Student: This site on a Streptomyces anti-sigma factor antagonist mixes greasy side chains with polar and charged ones. How can a binder cover the first kind without stranding the second away from water?

The target: MPRPVGRPEVQLEQYALGGCWVVAVRGDLDFASLPPFRRALEDAGAAHPVVVLDAGAIGFADSSALNLLLGIHQTATLRVVSPSRRLARVLELTGTDRVFSVFPTVEGACS

The starting design, a 69-residue minibinder: SVNLAKLSPKERKRYILKEALKARLKIVQKMEKELKRRADEGDEEAAEELALAAIAITFMKEVIAELSQ

Predicted starting complex, target first:
Amino acid sequence: MPRPVGRPEVQLEQYALGGCWVVAVRGDLDFASLPPFRRALEDAGAAHPVVVLDAGAIGFADSSALNLLLGIHQTATLRVVSPSRRLARVLELTGTDRVFSVFPTVEGACS
Amino acid sequence: SVNLAKLSPKERKRYILKEALKARLKIVQKMEKELKRRADEGDEEAAEELALAAIAITFMKEVIAELSQ
Repeated sequence: MPRPVGRPEVQLEQYALGGCWVVAVRGDLDFASLPPFRRALEDAGAAHPVVVLDAGAIGFADSSALNLLLGIHQTATLRVVSPSRRLARVLELTGTDRVFSVFPTVEGACS
Repeated sequence: SVNLAKLSPKERKRYILKEALKARLKIVQKMEKELKRRADEGDEEAAEELALAAIAITFMKEVIAELSQ
């Protein structure tokens, strides 16, 4: 889904690695930016048993983004890679770091 | 109290998750109150943590509401 020039927006890349489907995300994830990310993750979860979210370039994630991740994990295995200190802290505060497997690298999440 | 033996396995998992989130929410809400006091006094680290706690609280309230349906 191409985006117009003039505002930063969520950028997505997807690729296969080692039996995993990787969704790499750059930008902030909030209610306004969520729809293309939601569609990409939902499609990935329907098509692949293991989905790896490369979170290394996610600057901000609000409650809407967290709710989406929880929903995807209910239908596929979601692995989260390189969450920022801020995102990792929110996962810890909510206890969802025990729900999603968190990895330091995409390679490690795909072994 | 709820009789877990009468719940299906799926219903039981939802109930247990809901109760765990309710307990966690209380803890984070207490943290939020202290963080607000420190942030009001100019503690920048507390202000950042307060923003993260707010995101966590909103998320947990939404999931608890969803699990209560």

Tutor: It faces the site with two helices, and we can follow their edits against the working design, the best so far. Every structure and outcome here is a computed prediction, with no assay behind it.

Student: Take F59L with E62Y, in helix 2. F59 lies against target S63, L66, N67, T94 and T96, and E62 hydrogen-bonds to target S63. What would you expect for binding?

Tutor: They are predicted to weaken it. Leucine reaches only target L66 and N67, while tyrosine trades the hydrogen bond for contact with N67. Either loss could matter.

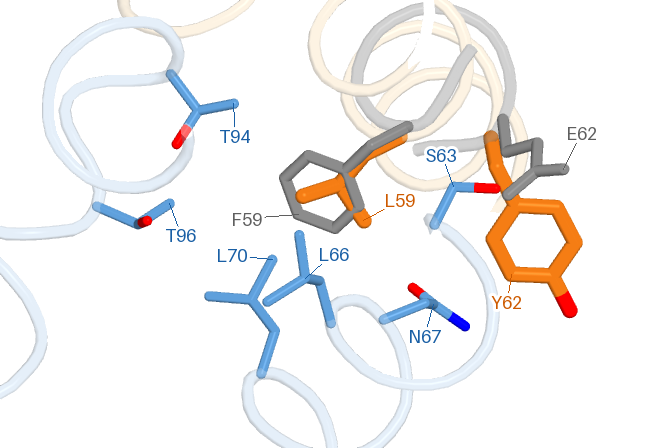
F59L and E62Y near target S63, L66, N67 and T94, with old side chains gray, new ones orange and target residues blue. Only one of the repeated predictions is pictured each time, with dashes for its possible hydrogen bonds; the description keeps to bonds found in a majority of the models.

Student: Does E62W with E66H improve predicted affinity? E62 has that hydrogen bond, and E66 grazes target N67.

Tutor: No, predicted affinity is poorer. Tryptophan rests on N67, and histidine finds no steady partner. Both mutants with a ring at 62 lose the S63 bond, a possible shared cost.

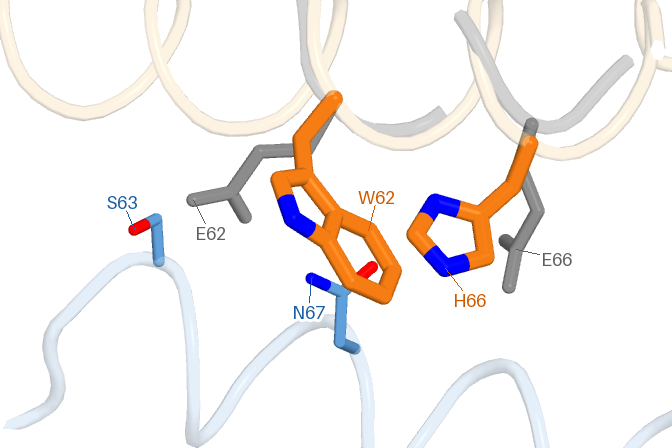
E62W and E66H with target S63 and N67.

Student: In helix 1, L21 brushes target T94, and R24 covers target L93 and T94. With L21K and R24W, would binding stay the same?

Tutor: No, it is predicted to decrease. Lysine hydrogen-bonds to the T94 backbone, but tryptophan only skims target E92 and L93. The new bond may not repay the lost packing.

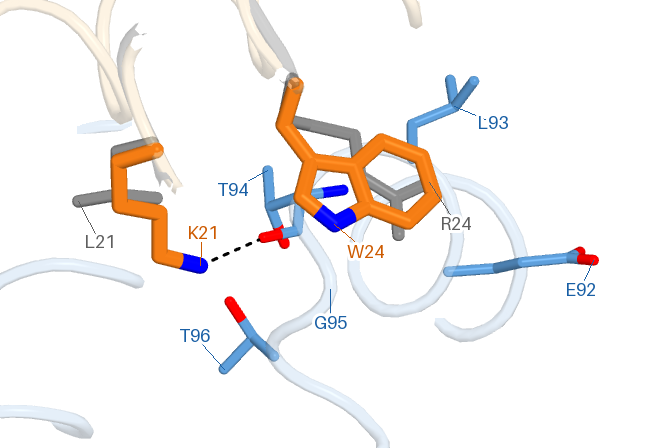
R24W and L21K near target E92, L93 and T94.

Student: What about M31A with L52D? M31 touches target L93, and L52, in helix 2, sits against target R86, R89 and V90.

Tutor: They are expected to weaken binding. Alanine loses L93. Aspartate keeps R89 and V90 and forms a salt bridge with R86, but a charge beside valine may be costly. The blame could lie with either edit.

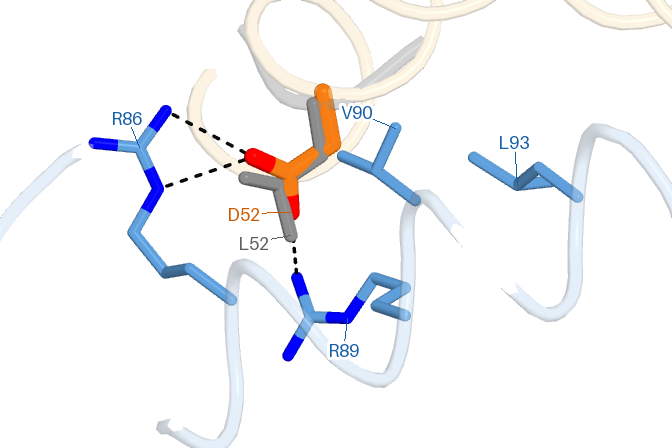
L52D among target R86, R89, V90 and L93.

Student: Neither R14 nor A20, in helix 1, has steady target contact. Do R14K and A20M give better computed affinity?

Tutor: Yes, the prediction is better, and both enter the working design. K14 stays out of contact, while M20 reaches target G95 and V99. Binder V28 also gains target L93 as R24 stops packing against it. Methionine's added nonpolar reach is the likelier cause, though it isn't isolated.

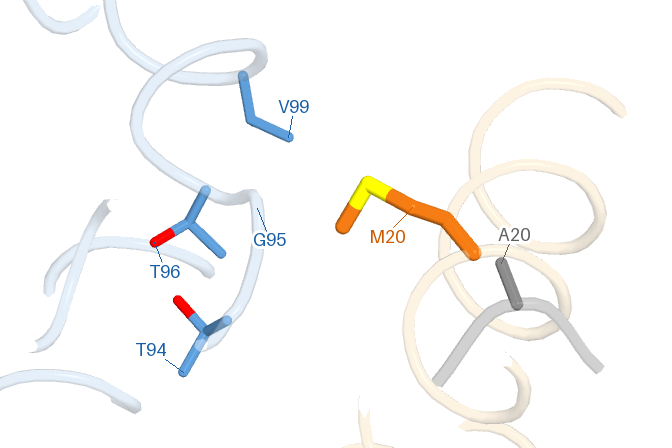
A20M near target G95 and V99.

Student: E48, in helix 2, now has a salt bridge to target R85, and F59's contacts include target L70. Would E48R with F59W leave binding unchanged?

Tutor: No, modelled binding decreases. Tryptophan keeps most of the patch and hydrogen-bonds to N67, but R48 has no steady partner. Charge repulsion may be responsible, or the larger ring may shift the fit.

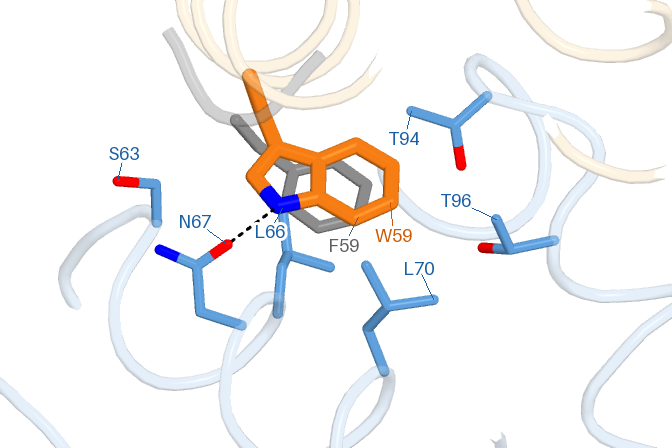
F59W with target S63, L66, N67, L70, T94 and T96.

Student: What do you expect from L17V with A53E? L17, in helix 1, meets target L70; A53, in helix 2, grazes target L93.

Tutor: No real change is predicted, so the working design stands. Valine still meets L70, and glutamate only grazes L93. A smaller hydrophobic residue seems adequate at 17.

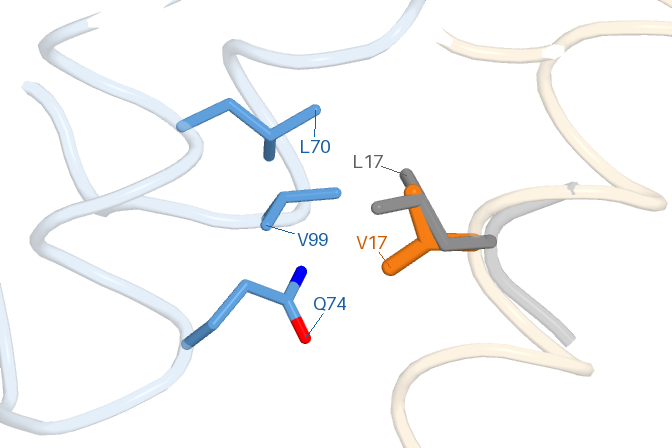
L17V near target L70, Q74 and V99.

Student: R24 hydrogen-bonds to the backbone of target L93 and lies along T94, and E48 pairs with target R85. Is modelled affinity better with R24V and E48Y?

Tutor: No, it is predicted to be far poorer. This mutant has no reliable bound arrangement, so its contacts are unknown. Valine's side chain cannot hydrogen-bond and tyrosine lacks the negative charge, so two polar anchors may go together.

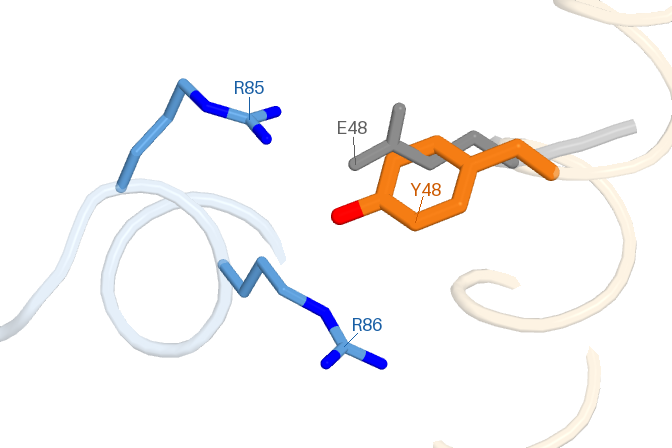
E48Y laid onto the earlier design's pose, near target R85 and R86.

Student: L52 contacts target R86, R89 and V90, and T58, in helix 2, contacts target S63. Would binding hold with L52M and T58H?

Tutor: No, computed binding falls. Both new residues keep the same partners, so the contacts don't explain it.

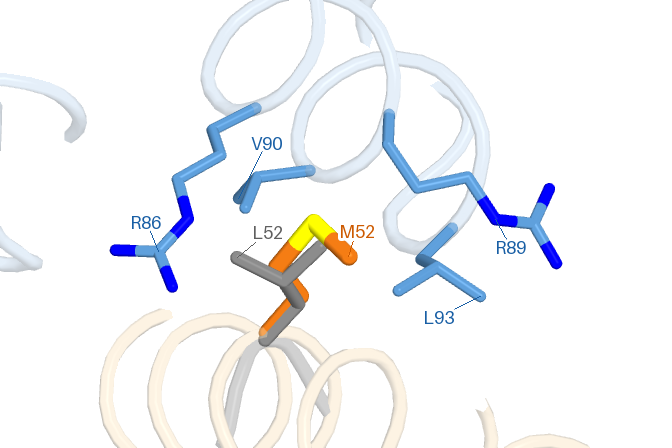
L52M with target R86, R89, V90 and L93.

Student: And M20R with F59N? M20 covers target G95 and V99, and F59 spans the patch from target S63 to T96.

Tutor: Predicted binding weakens. Arginine just brushes target R98, and asparagine retains only L66. Both put polar groups where nonpolar ones fitted, plausibly leaving greasy surface uncovered.

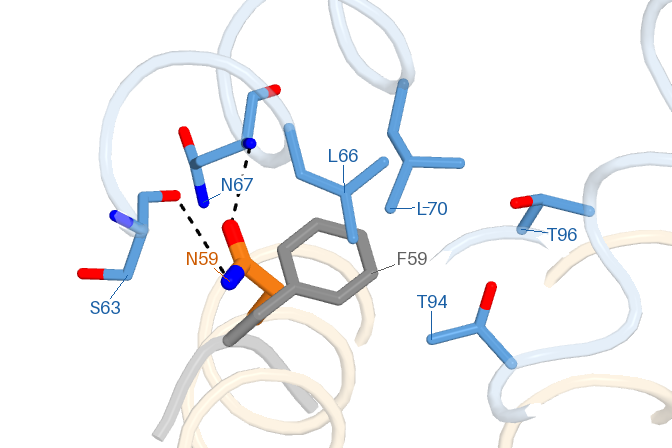
F59N near target L66, N67, L70 and T94.

Student: Does L21F with A51M raise computed affinity? L21 makes glancing contact with target T94, and A51, in helix 2, has no steady partner.

Tutor: Yes, predicted affinity is better, and both are carried forward. F21 settles against target L70, T94 and T96, which F59 also touches, while M51 merely grazes target R86. The ring probably completes a hydrophobic cluster, although the edits aren't separated.

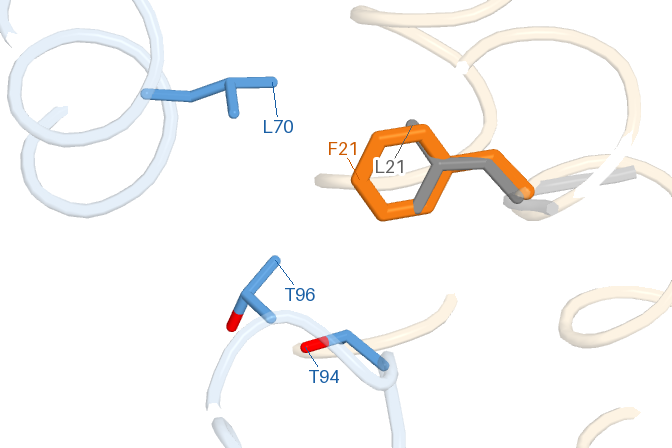
L21F with target L70, T94 and T96.

Student: E49, in helix 2, lies against target R89 in a salt bridge, and M51 grazes R86. Would E49K with M51Q leave binding the same?

Tutor: No, it is expected to decrease. Glutamine still grazes R86, but lysine loses R89. Reversing the charge beside an arginine is the likely cost.

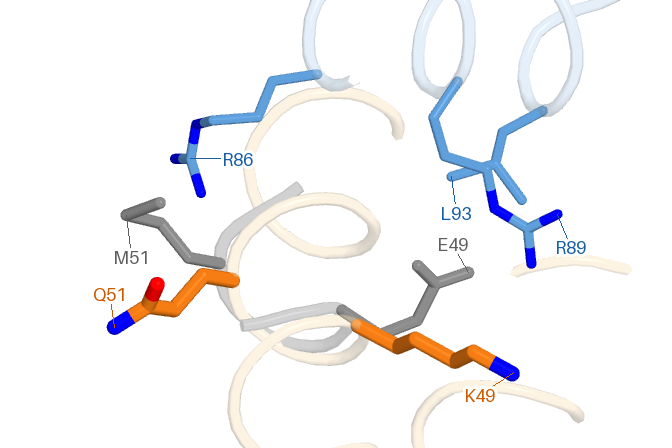
E49K and M51Q near target R86, R89 and L93.

Student: What should E32Q with T58E do? E32, in helix 1, has no steady contact, and T58 touches target S63.

Tutor: Nothing much, by the prediction, and neither is kept. Q32 stays clear, while E58 keeps S63 and adds a hydrogen bond. That bond may only replace one with water.

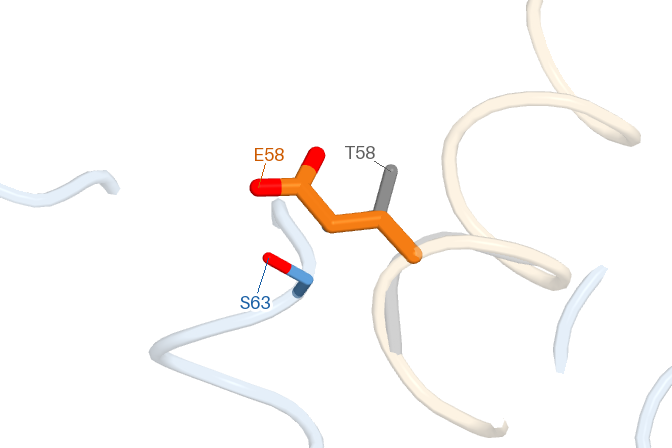
T58E beside target S63.

Student: Is expected affinity better with L52M and E66R? L52 still meets target R86, R89 and V90, and E66 brushes target N67.

Tutor: No, it is predicted to be about equal, so neither is adopted. Methionine keeps those partners, and arginine hydrogen-bonds to N67. This hints that T58H caused the earlier drop, unless R66 masks a cost of methionine.

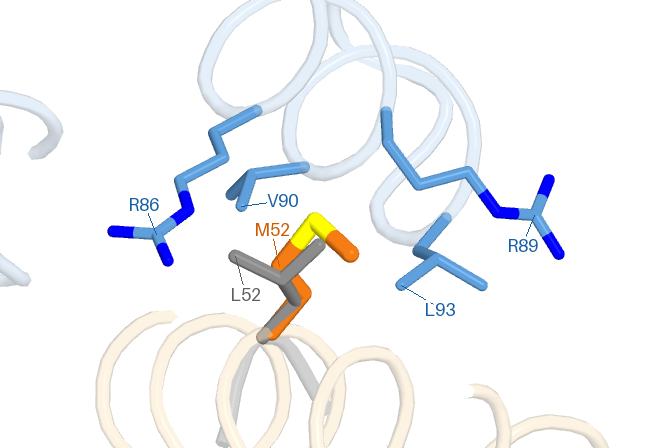
L52M among target R86, R89, V90 and L93.

Student: L17 touches target L70, and I55, in helix 2, rests on target F60 and D62. With L17I and I55K, is binding unchanged?

Tutor: No, the prediction drops sharply. I17 leaves L70 and only skims target Q74 and V99. K55 keeps F60 but makes no salt bridge to D62. Since valine seemed tolerable at 17, I suspect the unpaired charge beside F60, though isoleucine may contribute.

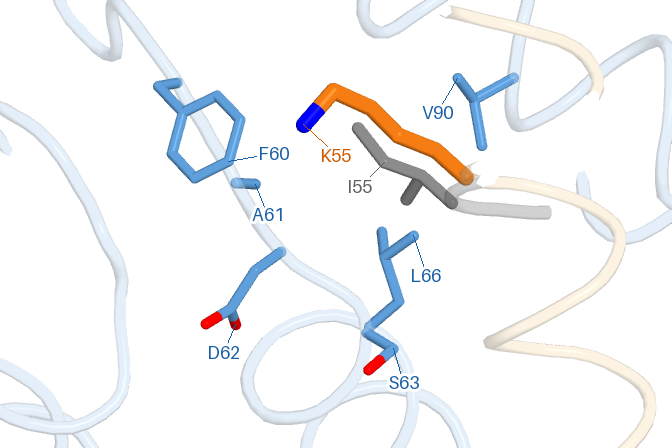
I55K near target F60, D62 and V90.

Student: What would R24K with M51W do? R24 bonds to the target's L93 backbone and touches T94; M51 grazes target R86.

Tutor: They do little to computed binding, and the working design stays. Lysine keeps T94 without the hydrogen bond, while tryptophan lies against target F60 and R86. Either that bond is dispensable or the added packing offsets its loss.

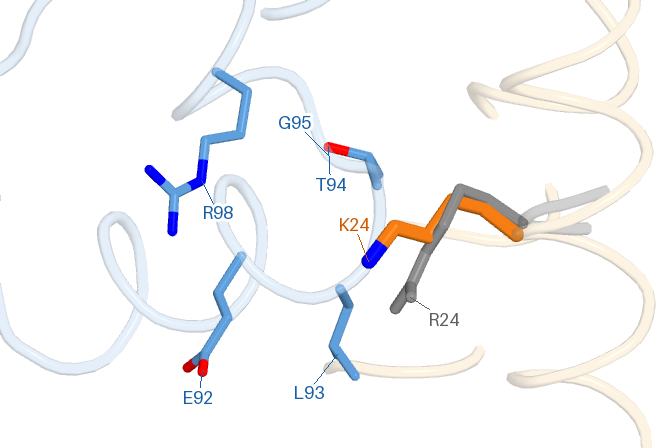
R24K near target L93, T94 and G95.

Student: E48 now pairs with target R86, and F59 still covers its patch. Does E48R with F59A improve modelled affinity?

Tutor: No, predicted affinity is far poorer. R48 loses the salt bridge, and alanine reaches only target S63 and L66. E48R with tryptophan fell less, albeit from an earlier working design, which suggests that bulk at 59 matters.

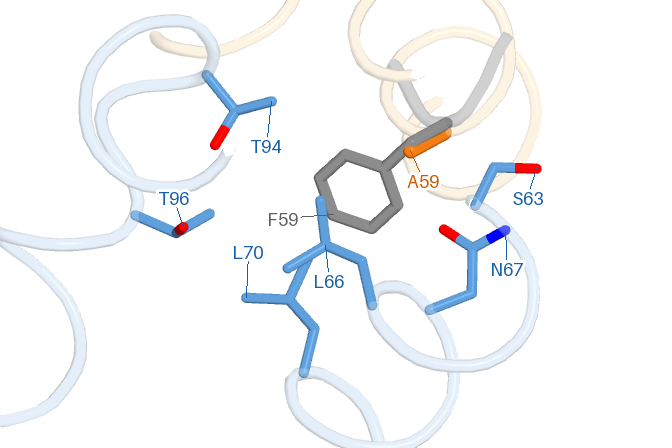
F59A with target S63, L66, N67, L70, T94 and T96.

Student: Would binding stay the same with E49D and F59R? E49 packs and pairs with target R89, and F59 holds that same patch.

Tutor: No, modelled binding decreases greatly. Aspartate keeps the salt bridge without the packing, and arginine touches only L66. Binder L17, F21 and V28 lose contacts too, so a charge at 59 probably disrupts the wider cluster.

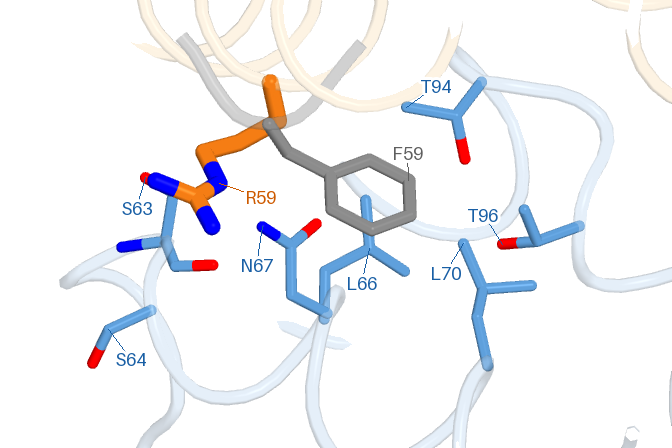
F59R near target S63, L66, N67, L70 and T94.

Student: Which design comes out best overall?

Tutor: The one carrying R14K, A20M, L21F and A51M. It is predicted to bind far better than the start, with a confidently modelled interface.

Its sequence: SVNLAKLSPKERKKYILKEMFKARLKIVQKMEKELKRRADEGDEEAAEELMLAAIAITFMKEVIAELSQ

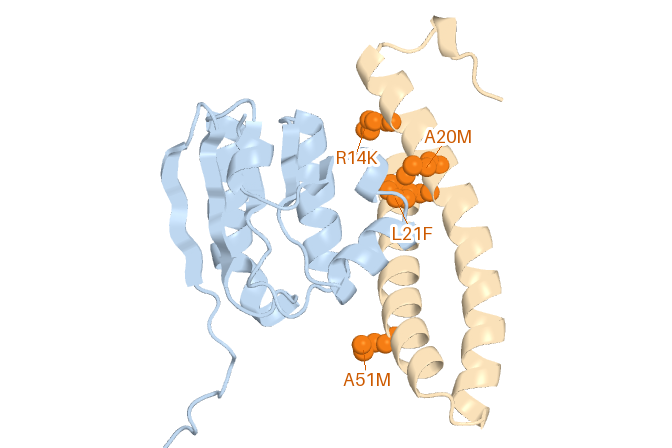
The final complex, with the target pale blue, the binder pale orange and side chains that differ from the start as orange spheres.

Student: So what does this target want from a binder?

Tutor: The predictions favor a continuous nonpolar face. Binder F59 and F21 share target L70, T94 and T96, and every mutant replacing F59 fares worse, though each carries a second edit. Around them, the favored binder has methionine at 20 over target G95 and V99, leucine or valine at 17, and hydrophobic residues at 52 and 55, with V28 and M31 covering target L93.

At the edges, the predictions favor glutamates at binder 48 and 49 facing the target's arginines, and a long, flexible arginine or lysine at 24 along target T94. They argue against positive charge at 48 and 49, charged residues within the nonpolar face, and giving up snug packing for a new hydrogen bond or salt bridge.